The target is a phage terminase from Klebsiella, possibly a single domain of it: MLTPAQRHFQKVMAERRGISDERDAETRTAHEQILFRLHMHKSSLSQIQSRQAKAAVKASILPEFQGWIDGTIEGDSGRADPVITTLMVWAVDCSDYALALRIGRYVVKHGLRHAG

The starting antibody Fv, numbered sequentially along each chain, is: VH: DVQLQESGPSLVKPSQTLSLTCSVTGDPSKIDELSWIRKFPGNRLEYMGYVGKDGFALYNPSLKSRISITRDTSKNQYYLDLNSVTTEDTATYYCANANLYYWGQGTLVTVSA VL: DIVLTQSPATLSVTPGNSVSLSCRASQSVGSSLHWYQQKSHESPRLLIKYAKLLNSGIPSRFSGSGSGTDFTLSINSVETEDFGMYFCQQARSFPMTFGGGTKLEIK

Structure prediction before any mutation:
Amino acid sequence: MLTPAQRHFQKVMAERRGISDERDAETRTAHEQILFRLHMHKSSLSQIQSRQAKAAVKASILPEFQGWIDGTIEGDSGRADPVITTLMVWAVDCSDYALALRIGRYVVKHGLRHAG
Amino acid sequence: DVQLQESGPSLVKPSQTLSLTCSVTGDPSKIDELSWIRKFPGNRLEYMGYVGKDGFALYNPSLKSRISITRDTSKNQYYLDLNSVTTEDTATYYCANANLYYWGQGTLVTVSA
Amino acid sequence: DIVLTQSPATLSVTPGNSVSLSCRASQSVGSSLHWYQQKSHESPRLLIKYAKLLNSGIPSRFSGSGSGTDFTLSINSVETEDFGMYFCQQARSFPMTFGGGTKLEIK
Repeated sequence: MLTPAQRHFQKVMAERRGISDERDAETRTAHEQILFRLHMHKSSLSQIQSRQAKAAVKASILPEFQGWIDGTIEGDSGRADPVITTLMVWAVDCSDYALALRIGRYVVKHGLRHAG
Repeated sequence: DVQLQESGPSLVKPSQTLSLTCSVTGDPSKIDELSWIRKFPGNRLEYMGYVGKDGFALYNPSLKSRISITRDTSKNQYYLDLNSVTTEDTATYYCANANLYYWGQGTLVTVSA
Repeated sequence: DIVLTQSPATLSVTPGNSVSLSCRASQSVGSSLHWYQQKSHESPRLLIKYAKLLNSGIPSRFSGSGSGTDFTLSINSVETEDFGMYFCQQARSFPMTFGGGTKLEIK
């Protein structure tokens, strides 16, 4: 579970990444850390056979990314981000349709594609 | 079950590129991302980086200018290239899955003139 | 990078006695701390996941505790096959890092 400070930091970095260039080391490092966490969760999920069990785990994971989701959507930059598109898919998979629609509107608005 | 096996040269000269292969057998669907780790003489372990199934990689900043981790999707093989090696790169090299639950047996690489 | 400091560096024990191994992190890793055993000429073997969760196939004499920065691996009634190196590893922040290890040896 993220602390309020960690969630706020996530949000600020996601918003700032949307308007920063590639030379901003702090936002690049923050993106690398959030992508690392996503990839660790993907690895853990691959060990689970049941779709229903996977869905429950995805529901427990999504709160870890709430600051990133909020900052990305509120920053509204449309910058390509495999994290946000993966999280949209996970929200659908765990039947969190309110979250899925919120992310989905952002993704459709900016024409983003999930790489898979 | 999944098995990981490292292969490559056991001796590399300074300034050359160290190239290793990790082969995945058994149930390769259990390997989503592949990591490389090395163990130096004196038992110090260093996480080197990983590559995902889509080819995206992250590298330990200590190695970022010298390291490349790649995959061949058709062969279930993963590769480590470490450029411009010195004797300080002498280590046992392991591949492992992203969360380090499954490890290969390791391969000792000695860098010596 | 998060530095993991393990103590003691070497621990000598008579089989049948119990031991505790310490791992301290330079900043909080939450529960993202794992323990490995490595015997001579073998690859690391995962013992404990997420500070406290016993990995499948690991004897119940192994247990883990702690969170944040201070972690302990306990071995109740050490057996002769338990001698070797023990490493903690954090998965909270990239790059993942390992402790320097504790060598468990026969007294």

Every structure here is a computed model, and every binding outcome is a prediction drawn from those models, not a measurement.

What happens with heavy-chain p.Tyr50Leu and p.Ala98Arg, when Tyr50 packs against and hydrogen-bonds to the target's His39, and Ala98 grazes its Met40 and Ser43? Predicted affinity holds level, so the starting design remains the current lead. Leu50 loses steady contact, while Arg98 hydrogen-bonds to His39 and lies against all three target residues. A loss and a gain may be cancelling.

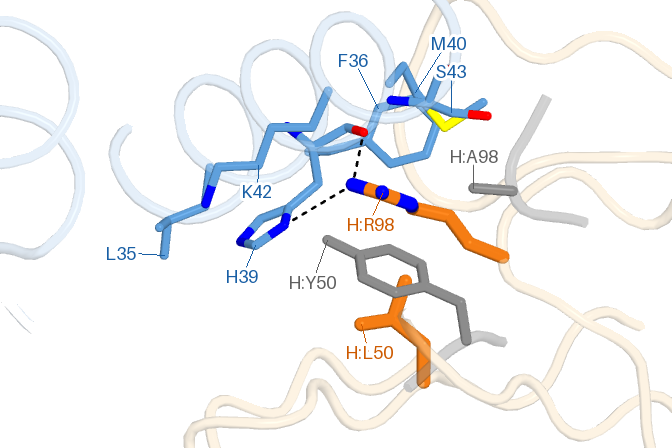
Heavy-chain p.Tyr50Leu and p.Ala98Arg near the target's His39, Met40 and Ser43, with old side chains gray, new ones orange and target residues blue. Throughout, dashed lines are the polar contacts of just the one model drawn; only those that persist from model to model count as bonds in the text.

Heavy-chain Lys30 skims the target's Ser46, Gln47 and Gln49, so what does p.Lys30Ser do? The design scores alongside the current lead and is set aside. Ser30 has no stable contact and the pose shifts, but the lysine side chain apparently contributes little.

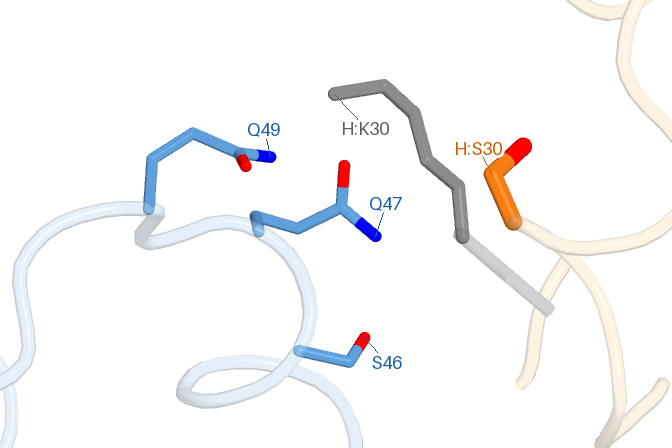
Heavy-chain p.Lys30Ser with the target's Ser46, Gln47 and Gln49.

How does heavy-chain p.Glu33Ile fare, given that Glu33 both hydrogen-bonds to the target's His39 and rests against it? Predicted affinity rises sharply, and this becomes the current lead. Ile33 keeps the packing without the hydrogen bond. Burying a carboxylate means stripping away its water, a cost that the bond may not have repaid. Isoleucine can cover the histidine ring without that penalty.

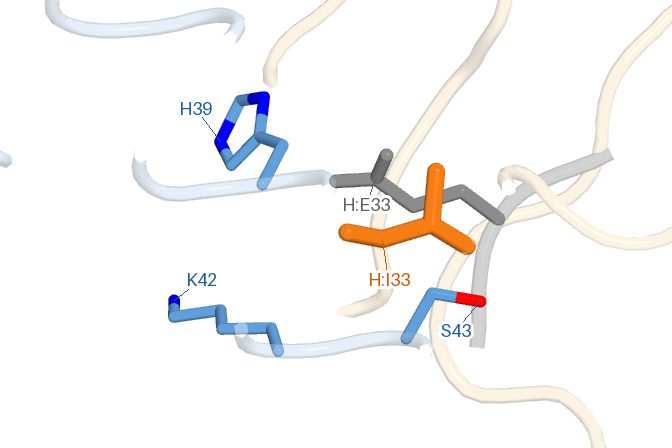
Heavy-chain p.Glu33Ile with the target's His39, Lys42 and Ser43.

What comes of heavy-chain p.Ser29Thr and p.Tyr102Trp, where Ser29 brushes the target's Ser46 and Tyr102 packs and hydrogen-bonds with its Gln47? Predicted binding is essentially unchanged, and neither swap is kept. Thr29 makes no lasting contact, and Trp102 lies against Gln47 without the hydrogen bond. That bond may be dispensable, or the broader ring may make up for it.

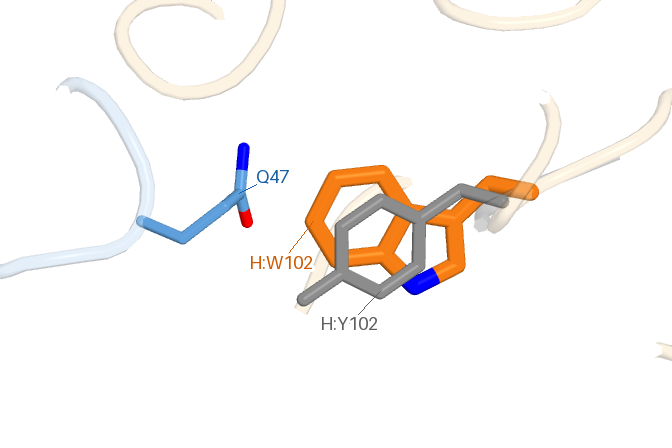
Heavy-chain p.Tyr102Trp with the target's Gln47.

Heavy-chain Tyr50 now sits against the target's Phe36 and His39 and hydrogen-bonds to the latter, so what follows from p.Tyr50Trp? The design is predicted to bind more weakly, and tyrosine stays. Trp50 touches both residues and also Met40, but the hydrogen bond is gone, as is one between the heavy-chain Lys30 backbone and the target's Gln47. The bulkier ring probably nudges the interface out of place, as well as lacking the hydroxyl.

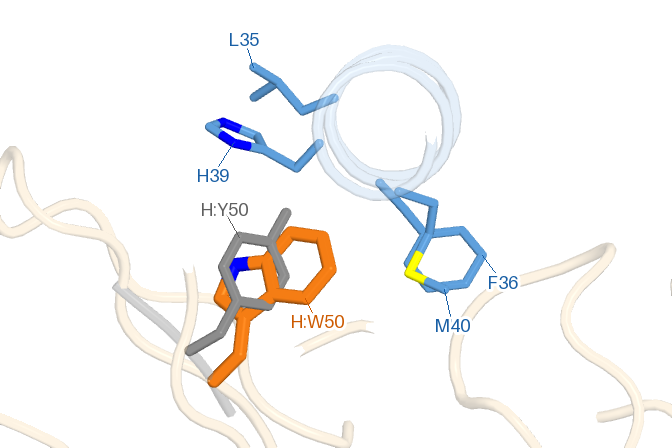
Heavy-chain p.Tyr50Trp with the target's Leu35, Phe36, His39 and Met40.

What about heavy-chain p.Lys53Asp with light-chain p.Phe94Trp, when Lys53 has no steady partner and Phe94 meets the target's Phe36 while its backbone hydrogen-bonds to Gln33? The pair is predicted to boost binding, and both swaps enter the current lead. Asp53 forms a salt bridge with the target's Lys42, and Trp94 repeats the phenylalanine's contacts. Heavy-chain Tyr50 also reaches the target's Met40, and the heavy-chain Asn99 backbone bonds to its Ser43. Turning a positive charge negative near Lys42 is a plausible explanation, though this design cannot separate the swaps.

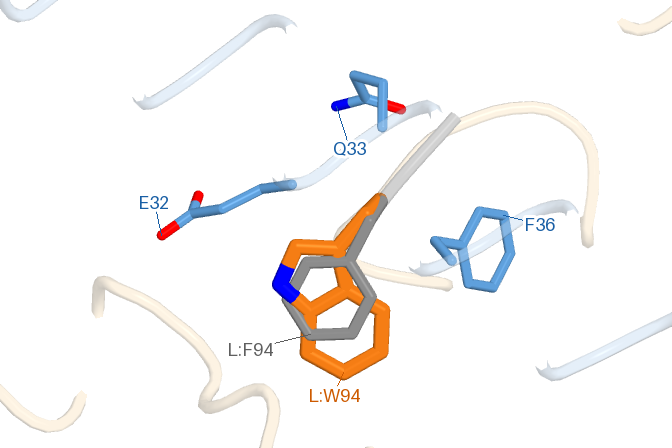
Light-chain p.Phe94Trp with the target's Glu32, Gln33 and Phe36.

How do heavy-chain p.Ser29Arg, p.Asp54Arg and p.Tyr102Asp work out alongside light-chain p.Ala91Val? Beforehand, Ser29 grazes the target's Ser46, Asp54 packs and hydrogen-bonds with His39 and salt-bridges to Lys42, Tyr102 hydrogen-bonds to Gln47, and Ala91 brushes Phe36. Predicted affinity falls steeply, and the design is dropped. The binder adopts a different pose, with Arg54 paired to the target's Glu32, Val91 against its Met40, and Arg29 and Asp102 making no steady contact. Reversing a charge beside Lys42 is a likely culprit, but no swap can be blamed alone.

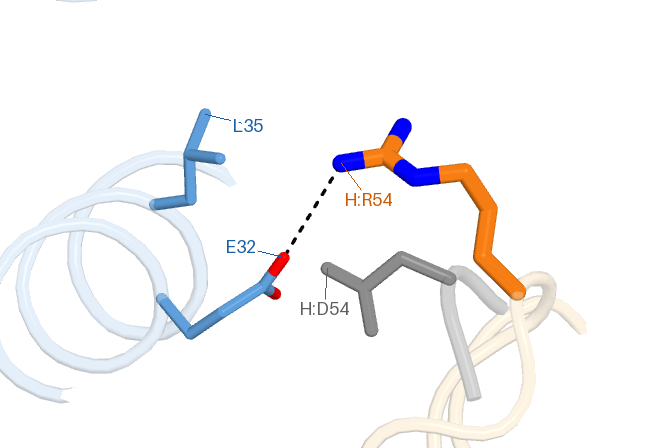
Heavy-chain p.Asp54Arg with the target's Glu32 and Leu35, the old binder overlaid on the new pose.

What results from heavy-chain p.Asp32Ile, p.Phe56Tyr and p.Ala98Leu plus light-chain p.Arg92Leu? Going in, Asp32 lightly touches the target's Lys42 and Ser46, Phe56 rests on Pro82, Ala98 rests on Met40, and Arg92 lies near the similarly charged Arg37. This design scores above the current lead and replaces it. Ile32 settles against Lys42 and Ser46, Tyr56 against Leu35, and Leu98 across His39, Met40 and Ser43, while Leu92 just skims Phe36 and Arg37.

Nearby, the light-chain Ala91 backbone gains a hydrogen bond to the target's Arg37, heavy-chain Tyr50 trades Met40 for Phe36, and heavy-chain Asn99 loses its backbone bond to Ser43. Fuller nonpolar coverage of the helix and relief of charge repulsion may both help, so the credit belongs to the group.

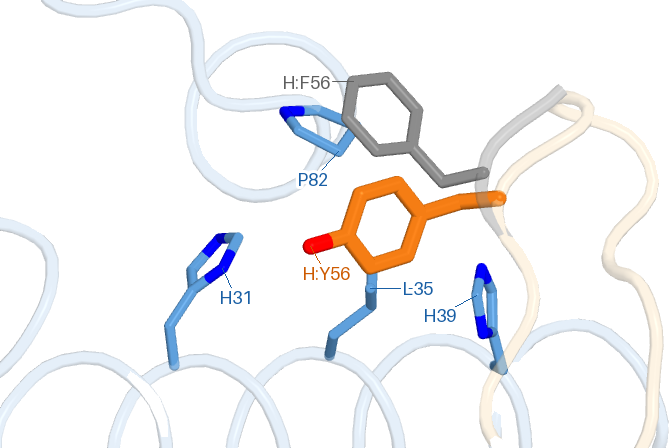
Heavy-chain p.Phe56Tyr with the target's His31, Leu35, His39 and Pro82.

Heavy-chain Leu58 lies against the target's Glu32 and Phe36, and light-chain Ser93 grazes its Gln33 and Phe36, so what do p.Leu58Met and p.Ser93Thr bring? Predicted affinity stays about where it is, and the current lead stands. Met58 retains only Glu32, and Thr93 is as peripheral as serine. The leucine's contact with Phe36 seems not to be critical.

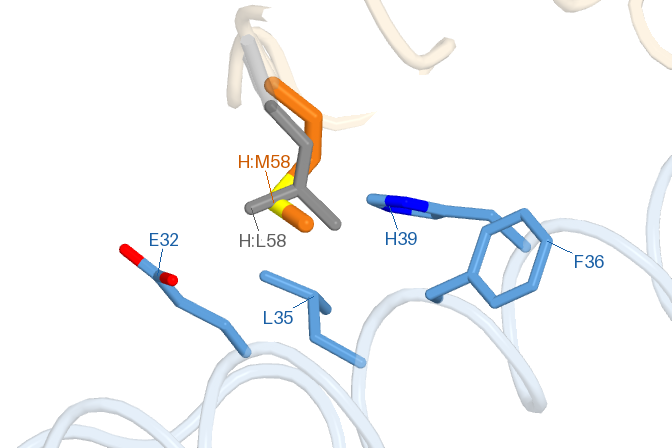
Heavy-chain p.Leu58Met with the target's Glu32, Leu35, Phe36 and His39.

What is the effect of light-chain p.Leu92Ile, at a residue that only skims the target's Phe36 and Arg37? The design is predicted to bind about as tightly, and leucine is retained. Ile92 makes the same faint contacts, suggesting that side-chain branching matters little at this edge.

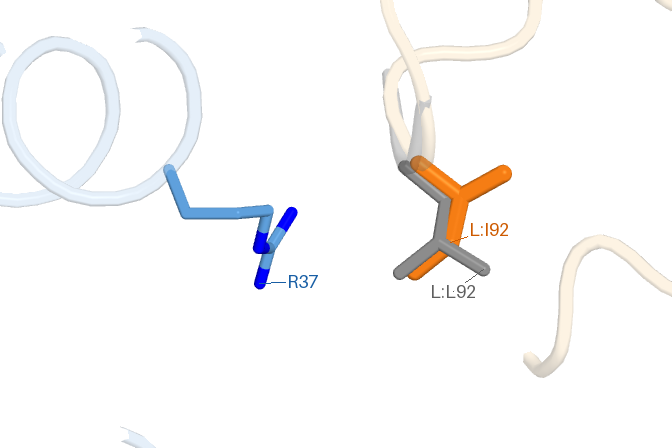
Light-chain p.Leu92Ile with the target's Arg37.

Light-chain Trp94 packs against the target's Phe36 and bonds through its backbone to Gln33, so what happens on reverting it with p.Trp94Phe? The design scores level with the current lead, which keeps tryptophan. Phe94 preserves both interactions, and heavy-chain Ile32 additionally touches the target's Ser43. Either ring appears to serve, which points to heavy-chain Asp53 as the likelier source of their earlier joint gain.

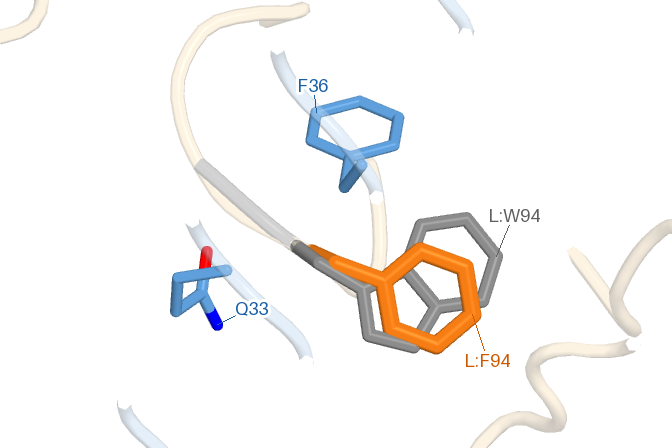
Light-chain p.Trp94Phe with the target's Gln33 and Phe36.

Where does light-chain p.Ser93Val lead, given the serine's glancing contact with the target's Gln33 and Phe36? There is no real change in predicted affinity, and the swap is left out. Val93 is just as loosely engaged. A nonpolar side chain presumably gains little where it has so little surface to cover.

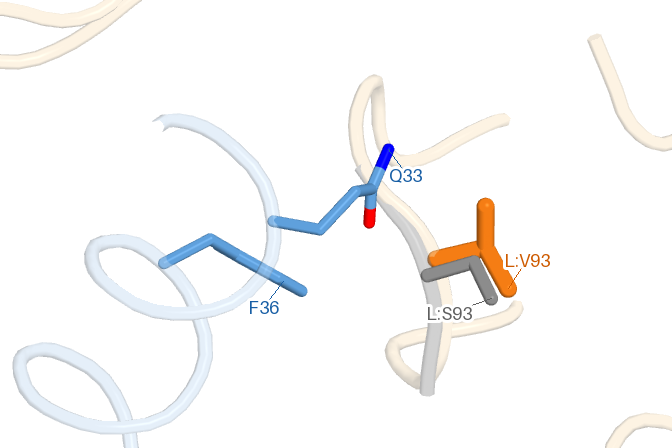
Light-chain p.Ser93Val with the target's Gln33 and Phe36.

How does heavy-chain p.Tyr50Trp behave alongside p.Asn97Phe, when Tyr50 packs against the target's Phe36 and His39 and hydrogen-bonds to His39, and Asn97 brushes its Ser43 and Gln47? Together they are predicted to diminish binding and are discarded. Trp50 keeps the packing but not the bond, and Phe97 finds no steady partner. Heavy-chain Leu98 comes away from His39 and Ser43, and heavy-chain Lys30 again loses its backbone bond to Gln47. The echo of the earlier result implicates tryptophan, although Phe97 may contribute.

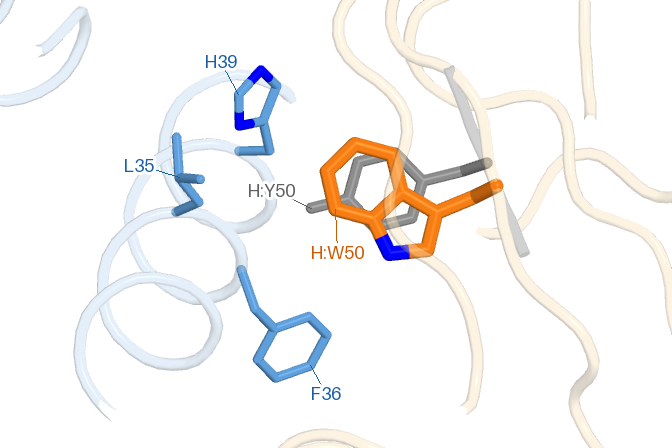
Heavy-chain p.Tyr50Trp with the target's Leu35, Phe36 and His39.

Heavy-chain Lys30 hydrogen-bonds to the target's Gln47 through its backbone, so how does p.Lys30Leu turn out? Predicted binding is much the same, and lysine stays. Leu30 makes the identical bond, as one might expect of an interaction that does not use the side chain.

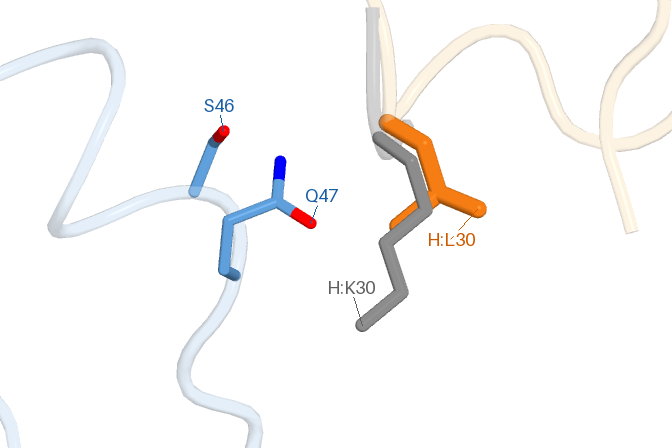
Heavy-chain p.Lys30Leu with the target's Ser46 and Gln47.

What do heavy-chain p.Gly52Glu, p.Asp54Thr, p.Leu98Tyr and p.Tyr102Asp do together? In the current lead, Gly52 grazes the target's His39, Asp54 engages His39 and salt-bridges to Lys42, Leu98 covers His39, Met40 and Ser43, and Tyr102 hydrogen-bonds to Gln47. Predicted affinity scarcely moves, and none is adopted. Glu52 now packs against His39 and pairs with Lys42, while Thr54 only brushes Lys42 and Ala115, Tyr98 keeps just Met40, and Asp102 loses contact.

Heavy-chain Tyr56 gains His39, but heavy-chain Lys30 loses its bond to Gln47 and heavy-chain Asn99 its bonds to Ser43 and Ser44. Glu52 may be standing in for Asp54, implying that the negative charge can come from more than one position in this loop. The result also makes Asp102 a less likely cause of the earlier steep fall.

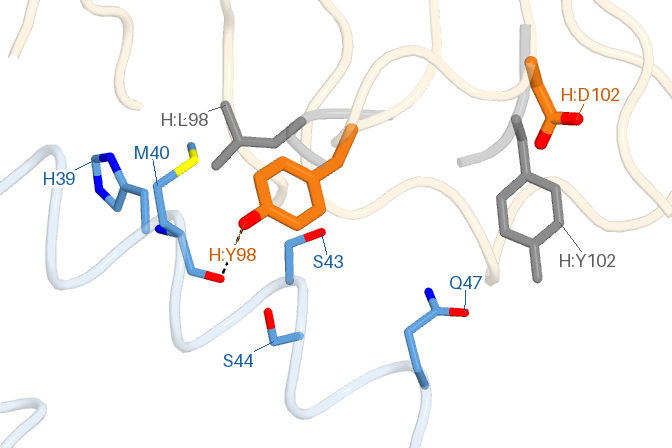
Heavy-chain p.Leu98Tyr and p.Tyr102Asp with the target's His39, Met40, Ser43, Ser44 and Gln47.

The backbone of light-chain Ala91 hydrogen-bonds to the target's Arg37, so what does p.Ala91Gly change? The design scores on a par with the current lead and is not kept. Gly91 loses the bond and only skims Phe36, Arg37 and Met40, so that bond seems to carry little weight.

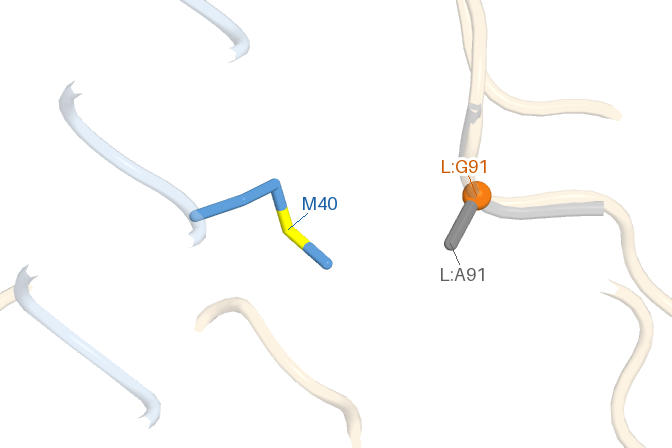
Light-chain p.Ala91Gly with the target's Met40.

What happens with light-chain p.Ser31Asn, where the serine has no stable target contact? Predicted affinity is effectively flat, and serine remains. Asn31 finds no partner either, probably because the position lies outside the binding surface.

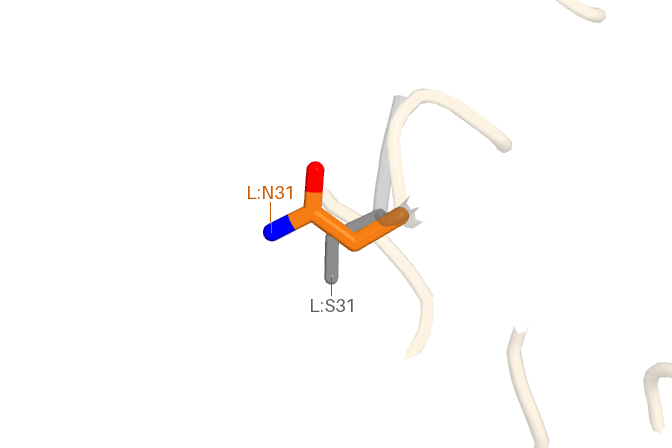
Light-chain p.Ser31Asn, with no target residue close enough to draw.

Heavy-chain Ser29 just brushes the target's Ser46, so what comes of p.Ser29Lys? The design is predicted to bind about equally well, leaving the current lead in place. Lys29 is similarly marginal. Heavy-chain Tyr101 lets go of the target's Gln47 and light-chain Ala91 loses its bond to Arg37, apparently at little cost.

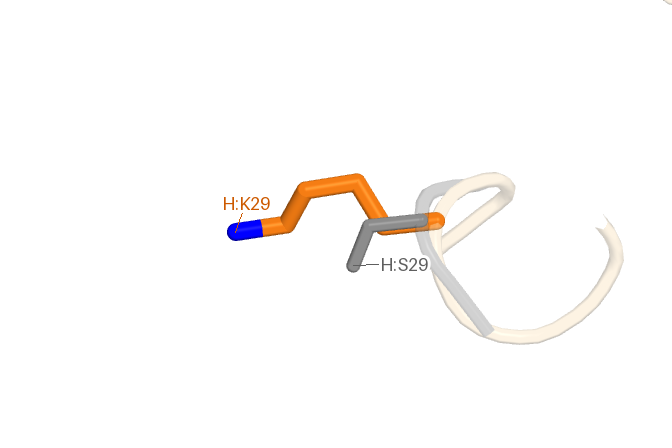
Heavy-chain p.Ser29Lys, with no target residue near enough to show.

Which design is best overall? It carries heavy-chain p.Asp32Ile, p.Glu33Ile, p.Lys53Asp, p.Phe56Tyr and p.Ala98Leu with light-chain p.Arg92Leu and p.Phe94Trp. It is predicted to bind far more tightly than the starting design, with a confidently modelled interface.

Its sequence is: VH: DVQLQESGPSLVKPSQTLSLTCSVTGDPSKIIILSWIRKFPGNRLEYMGYVGDDGYALYNPSLKSRISITRDTSKNQYYLDLNSVTTEDTATYYCANLNLYYWGQGTLVTVSA VL: DIVLTQSPATLSVTPGNSVSLSCRASQSVGSSLHWYQQKSHESPRLLIKYAKLLNSGIPSRFSGSGSGTDFTLSINSVETEDFGMYFCQQALSWPMTFGGGTKLEIK

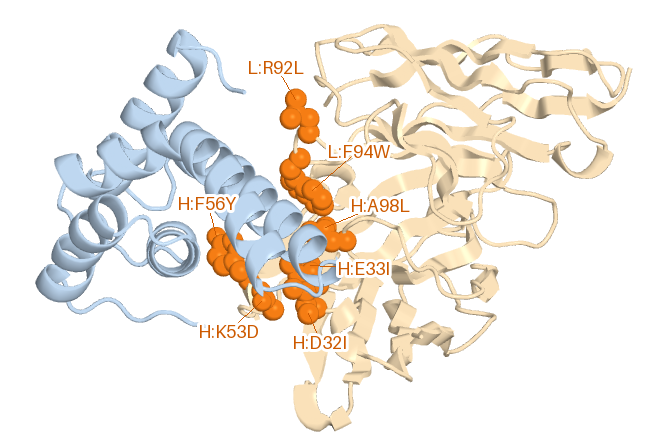
The whole final complex, with the target pale blue, the binder pale orange and side chains that differ from the start as orange spheres.

What, then, does this target want from a binder? The predictions favor close packing along the helix from its Glu32 to Gln47, centered on Phe36, His39 and Met40. The clearest preference is for isoleucine over glutamate at heavy-chain 33, against His39. Heavy-chain 50 suits tyrosine, which both packs and hydrogen-bonds there, and light-chain 94 accepts phenylalanine or tryptophan against Phe36. Heavy-chain Ile32, Tyr56 and Leu98 and an uncharged light-chain 92 are favored as a set.

The target's Lys42 appears to want acidic partners in the second heavy-chain binding loop, supplied by Asp53 and Asp54, with Glu52 a possible substitute for the latter. Heavy-chain Asn99 and Tyr102 add hydrogen bonds toward the helix's far end, but these look expendable.

The predictions argue against tryptophan at heavy-chain 50 and, less directly, against positive charges facing the target's Lys42 or Arg37. They offer little reward for the swaps tried at heavy-chain 29 and 30 or light-chain 31 and 93, where the side chains hardly meet the target.